# Designing a minibinder against a methionine transporter protein

The target is the methionine ABC transporter ATP-binding protein of Streptomyces curacoi, or possibly one domain of it.

Target sequence: MLRAHPLLLRELVERCETLRRRLASGGGAETRRQLEDVTYTLCVVTGTRQLDTALCGARQQLADAMTREQPLHR

Starting binder: NNLSEAATAMIFIILAIIDLLREIESPSEEEKEGIERLKEEMAEAIEKAELSEEDKEILLDILYHQFKHLMEAIEEAQ

Backbone model:
């Protein structure tokens, strides 16, 4: 999977989630089109073929970036 | 492979430009031609950038997809 910058992933995931909520509450064709655009971008930057896979991968990469420190081992 | 910081910045620029262009209500034919020219200028800038070929492919893919959908939305709103 292609690894993308955490800030970009955060932006794209937030856009997807916002548009999905808007669509669920009665969004029209423009909302659907915008969701398709962000989904495509997210899929491209994560190297995935589907939105759910891209979101899962993006969330995982974000979690890794936010918690990536060297824990004390012994 | 990681997406470079330069390519990341260019993606943010593409997103910002598309957001601004979506705010144009009922663009004139002159404005539509300007949007097409902007797309081509951005594509040329990506081609000339000091980026890996993989990053250029990703950026061009996103650029053309975003502008294609923008133009489709404009045509459907008329």

All structures and outcomes described here are computational predictions and may not reflect real binding.

1. Carrying N1S and E76K, the binder is predicted to interact with the target more weakly than the starting design does. The candidate has no reliable bound pose. Binder N1 bonds to target R3 through its backbone, which serine could also do. Binder E76, however, forms a salt bridge with target R33, so reversing its charge is the likelier cause. The starting sequence remains the working design.

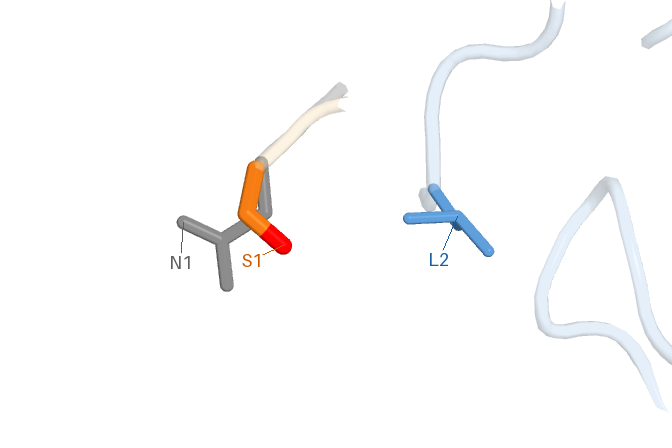
N1S is shown near target L2, with the old side chain in gray, the new one in orange and the target in blue. These views use one predicted model apiece and draw its polar contacts as dashes; the description keeps to bonds found in a majority of the models.

2. The N1L, L3F and F12W variant is predicted to lose affinity, and its placement is uncertain. In the working design, binder N1 and L3 make backbone hydrogen bonds with target R3, L3 touches target A4, and binder F12 rests against target L7, L8 and E11. Larger side chains may crowd these contacts. None of the changes is kept.

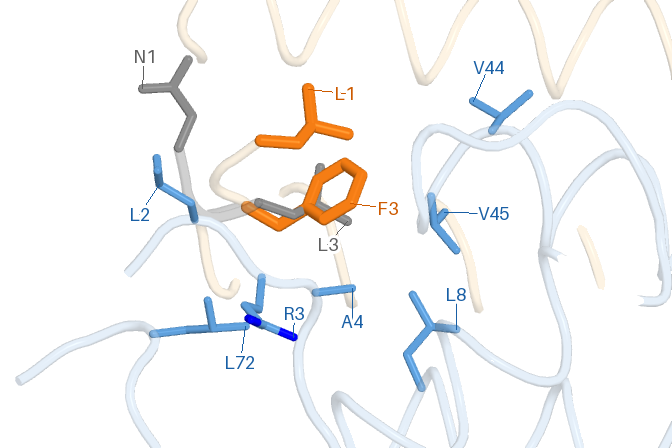
L3F and N1L are shown with target L2, R3, A4, L8, V44 and V45.

3. Our model suggests that I11E, L15Q and D19Q together severely hinder recognition of the target. No convincing complex emerges. The changes put a charge where binder I11 meets target L8, make the loosely engaged L15 polar, and remove the charge that pairs binder D19 with target R15. Any of these could be costly, and all are discarded.

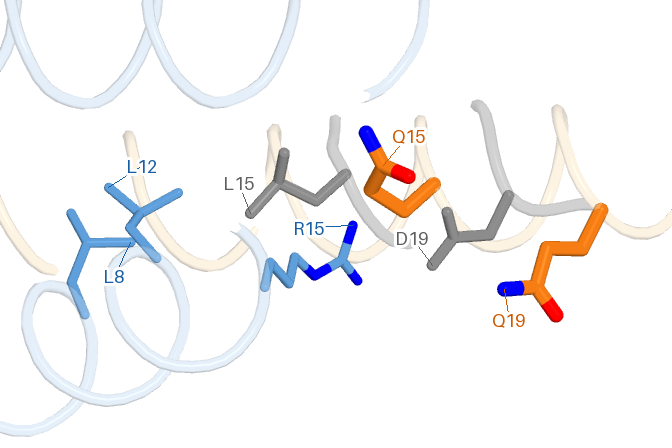
D19Q and L15Q are overlaid on the earlier pose beside target L8, L12 and R15.

4. In the presence of L15M, M42V and H65Y, modelled binding appears enhanced. Binder L15 only grazed the target, whereas the longer, flexible methionine settles against target L12 and R15. Binder Y65 keeps the histidine's contact with target Y40 and also reaches target D37. Binder position 42 makes no consistent contact before or after. Fuller packing plausibly explains the gain, though no single change can be credited. This candidate becomes the working design.

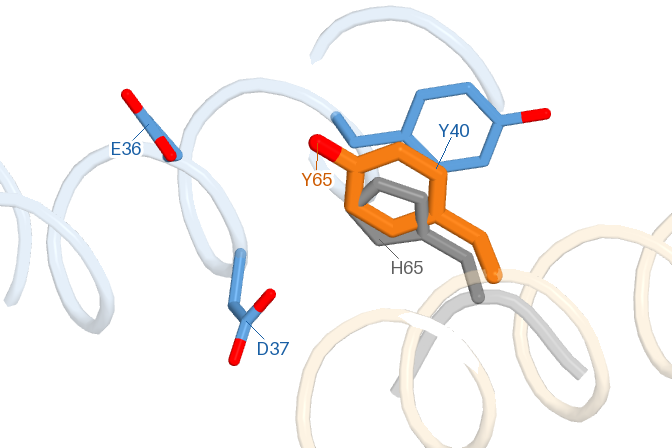
H65Y is shown with target E36, D37 and Y40.

5. Affinity after N2R, I11A and R22I is predicted to fall sharply, and the binder cannot be placed with confidence. Binder N2 had little contact to lose. Alanine, however, shortens the side chain that meets target L8, and isoleucine cannot reproduce the salt bridges from binder R22 to target E30 and D37. The working design stands.

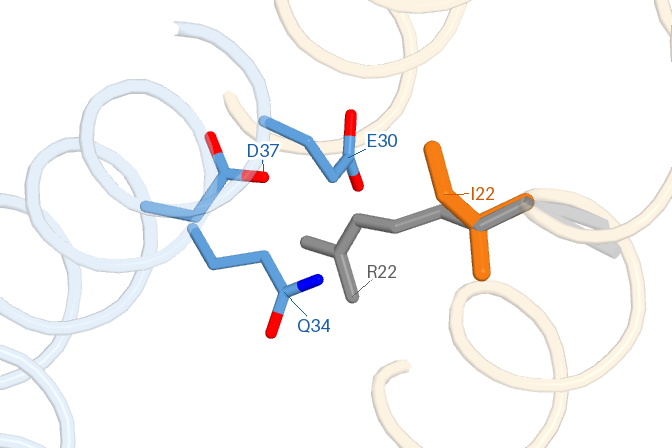
R22I is overlaid on the earlier pose beside target E30, Q34 and D37.

6. Carrying I11M alone, the binder is expected to interact far more weakly than the working design, with no dependable pose. Methionine is hydrophobic too, so the contact with target L8 seems to need isoleucine's compact, branched shape. That would also fit the earlier candidates containing glutamate or alanine here. I11 stays.

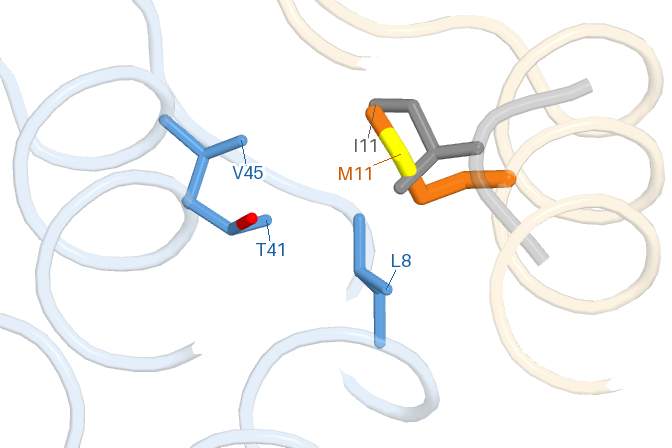
I11M is shown with target L8, T41 and V45.

7. The Y65D and E76H variant loses much of its predicted affinity and has no well-defined pose. Aspartate removes the ring lying against target Y40 and brings a negative charge toward target D37. Histidine, usually neutral, is a poor substitute in the salt bridge with target R33. Both changes are dropped.

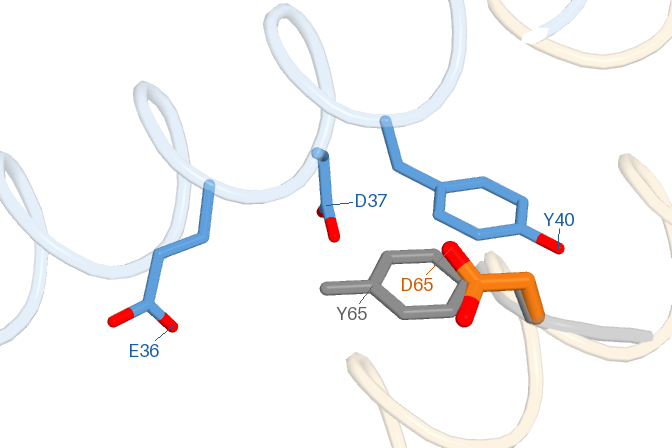
Y65D is overlaid on the earlier pose beside target E36, D37 and Y40.

8. Our model suggests that D61S and Q66H enhance recognition. Binder D61 was only brushing target Y40, and serine now hydrogen-bonds to it. Binder H66 preserves the glutamine's contact with target D37 and its hydrogen bond to target T41. The new bond, one less negative charge near the target's acidic residues, or the more rigid histidine might each help. Both changes enter the working design.

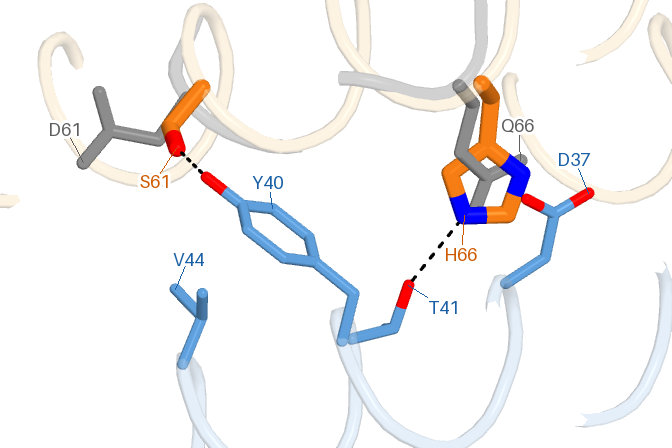
Q66H and D61S are shown with target D37, Y40, T41 and V44.

9. In the presence of S61V and Y65M, predicted binding appears greatly diminished. Both new side chains touch target Y40, but valine cannot make serine's hydrogen bond, and methionine loses tyrosine's contact with target D37. Binder H69 also slips away from target E36. Hydrophobic contact alone seems insufficient on this partly polar surface, and the candidate is set aside.

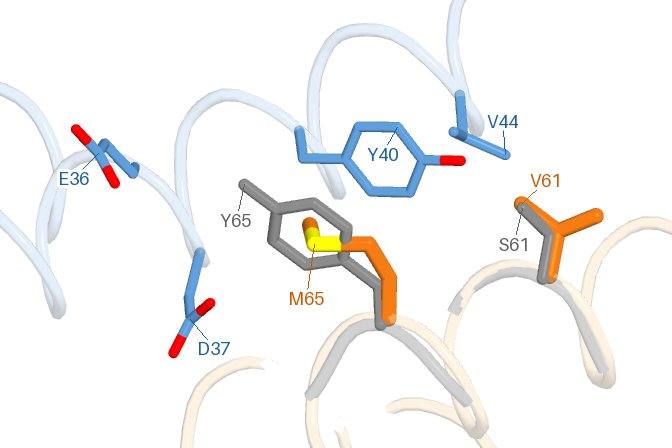
Y65M and S61V are shown with target E36, D37, Y40 and V44.

10. Affinity after M15P, Y65A and E72Y is computed to be greatly reduced, with no credible pose. Proline is likely to distort the binder's first helix where M15 meets target L12 and R15. Alanine strips away the ring that covers target D37 and Y40, and tyrosine removes a salt bridge between binder E72 and target R33. Nothing is carried forward.

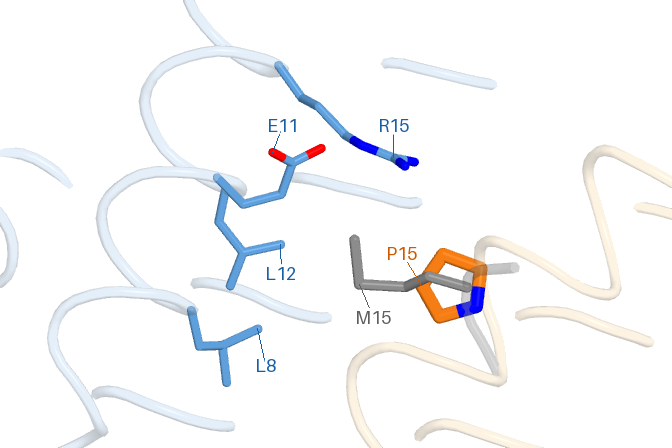
M15P is overlaid on the earlier pose beside target L8, E11, L12 and R15.

11. Carrying L3F and H69Y, the binder forms a much weaker predicted interaction than the working design, and its position is unresolved. Binder L3 fits against target A4 and V45, while binder H69 touches target E36 and hydrogen-bonds to target D37. Either site may struggle to hold a larger ring. Neither change is kept.

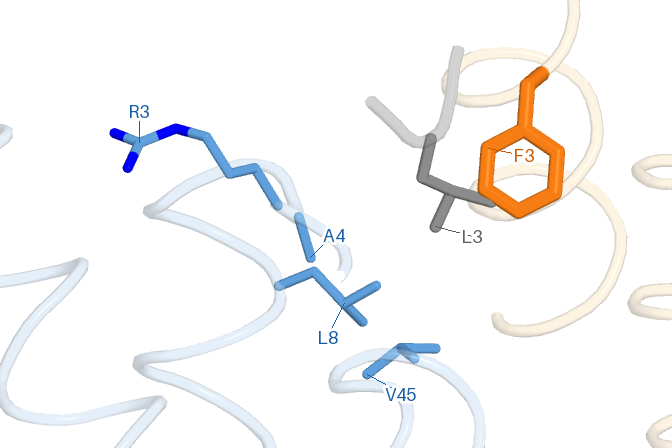
L3F is overlaid on the earlier pose beside target R3, A4, L8 and V45.

12. The D19V variant is predicted to lose a great deal of affinity. The salt bridge to target R15 disappears, and valine makes no lasting contact in its place. Binder R22 also leaves target Q34, although binder H69 gains a contact with target R33. Because this change comes alone, it points to the D19 charge pair as an important anchor. D19 is retained.

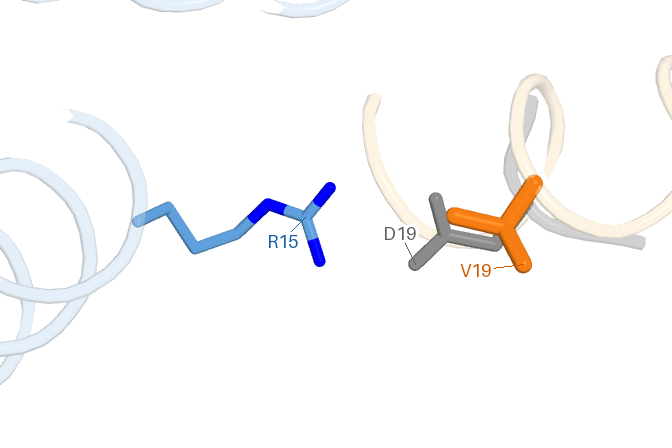
D19V is shown with target R15.

13. Our model suggests that N2A, Y65H and E76G strongly hinder recognition. Binder H65 still touches target D37 and Y40 and even adds a hydrogen bond to D37, so its contacts do not explain the decline. Glycine, though, abolishes the salt bridge to target R33 and may loosen the binder's helix. Binder A2 only skims target R3, and binder L3 loses target A4. The working design is unchanged.

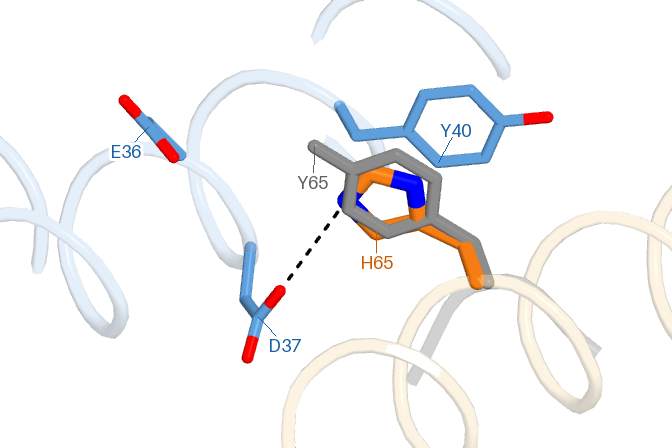
Y65H is shown with target E36, D37 and Y40.

14. In the presence of H69R, modelled binding appears enhanced. Where histidine offered packing and a hydrogen bond, arginine forms salt bridges with both target E36 and D37. Binder Y65 also gains a hydrogen bond to target D37. These additions apparently outweigh the nearby positive charge of target R33 and the loss of binder R22's salt bridges to target E30 and D37. R69 joins the working design.

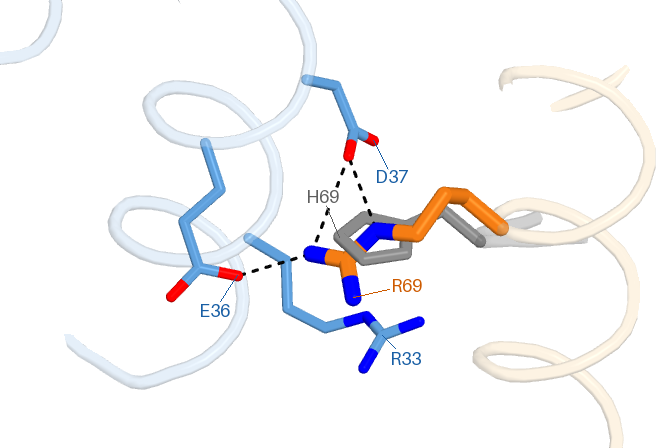
H69R is shown with target R33, E36 and D37.

15. Affinity after L3W and F12L is expected to drop steeply. Binder W3 lies against target R3 and A4 but gives up leucine's contact with target V45, and binder I58 loses target V44. Binder L12 keeps target L8 but no longer reaches target L7 or E11. Enlarging one side chain and shrinking the other seems to spoil the hydrophobic fit, and both changes are left out.

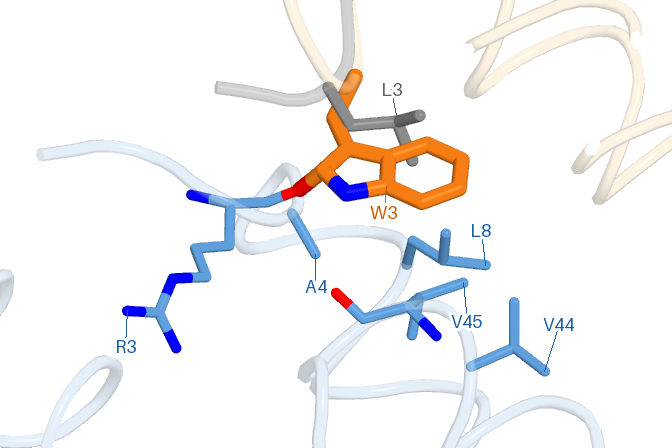
L3W is shown with target R3, A4, L8, V44 and V45.

16. Carrying N1S, the binder forms a predicted interaction that roughly matches that of the working design. The hydrogen bond to target R3 survives, as suits a contact between backbones. This suggests that E76K caused the loss in the first candidate, although the surrounding sequence now differs. N1 stays.

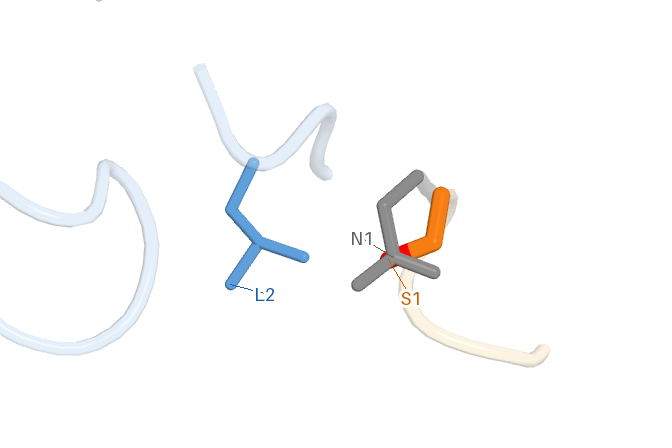
N1S is shown near target L2.

17. The S61P, I62M and R69Q variant is predicted to keep about the same affinity. Binder S61 only grazes target Y40 in the working design, as does the proline. Binder M62 keeps target T41 and V44 and adds Y40. Binder Q69 trades the salt bridges for a hydrogen bond to target D37, while binder R22 regains its bridge to that residue. Binder I58 loses target V44, and binder Y65 loses target D37. Gains and losses may cancel, and the candidate is not adopted.

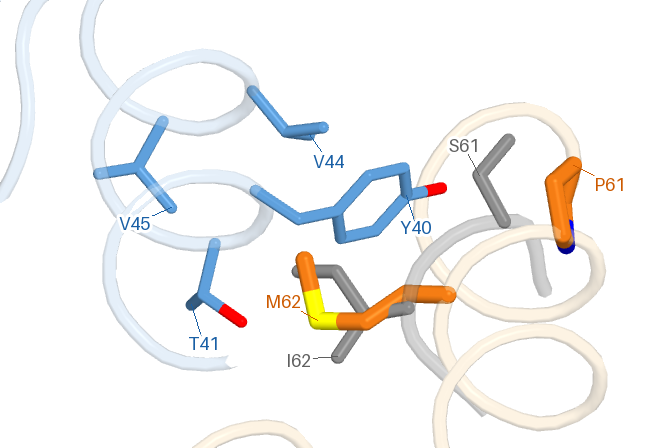
I62M and S61P are shown with target Y40, T41, V44 and V45.

The best design overall is candidate 14, which carries L15M, M42V, D61S, H65Y, Q66H and H69R. It has a confidently modelled interface and is predicted to bind far better than the starting design.

Final binder: NNLSEAATAMIFIIMAIIDLLREIESPSEEEKEGIERLKEEVAEAIEKAELSEEDKEILLSILYYHFKRLMEAIEEAQ

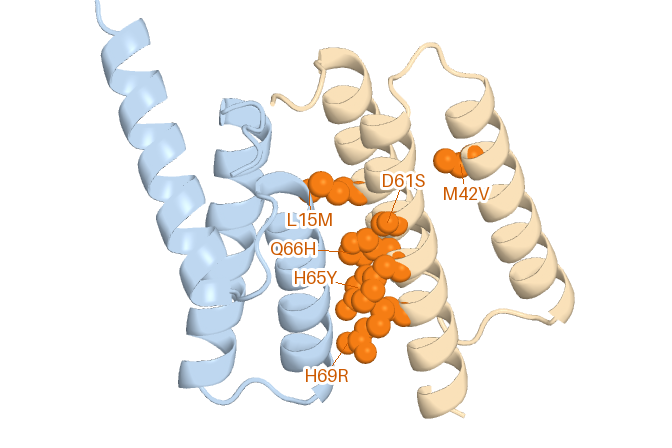
The final complex is shown with the target in pale blue, the binder in pale orange and the changed side chains as orange spheres.

Against this target, the predictions favor closely fitted hydrophobic side chains on the binder's opening loop and first helix. These are L3 against target A4 and V45, I11 and F12 around target L8, and M15 against target L12 and R15. On the binder's third helix, I58 and I62 cover target V44, while Y65 and H66 combine packing with hydrogen bonds around target D37, Y40 and T41. The backbone of binder residues 1 and 3 holds target R3.

The predictions also favor complementary charges: acidic D19 facing target R15, acidic E76 facing target R33, and R69 facing target E36 and D37, although glutamine at 69 is tolerated alongside other changes. They argue most directly against replacing binder I11 or removing the charge of D19. Evidence from combined changes also discourages aromatic residues at binder position 3, proline at 15, smaller side chains at 12 or 65, and loss of the acid at 76.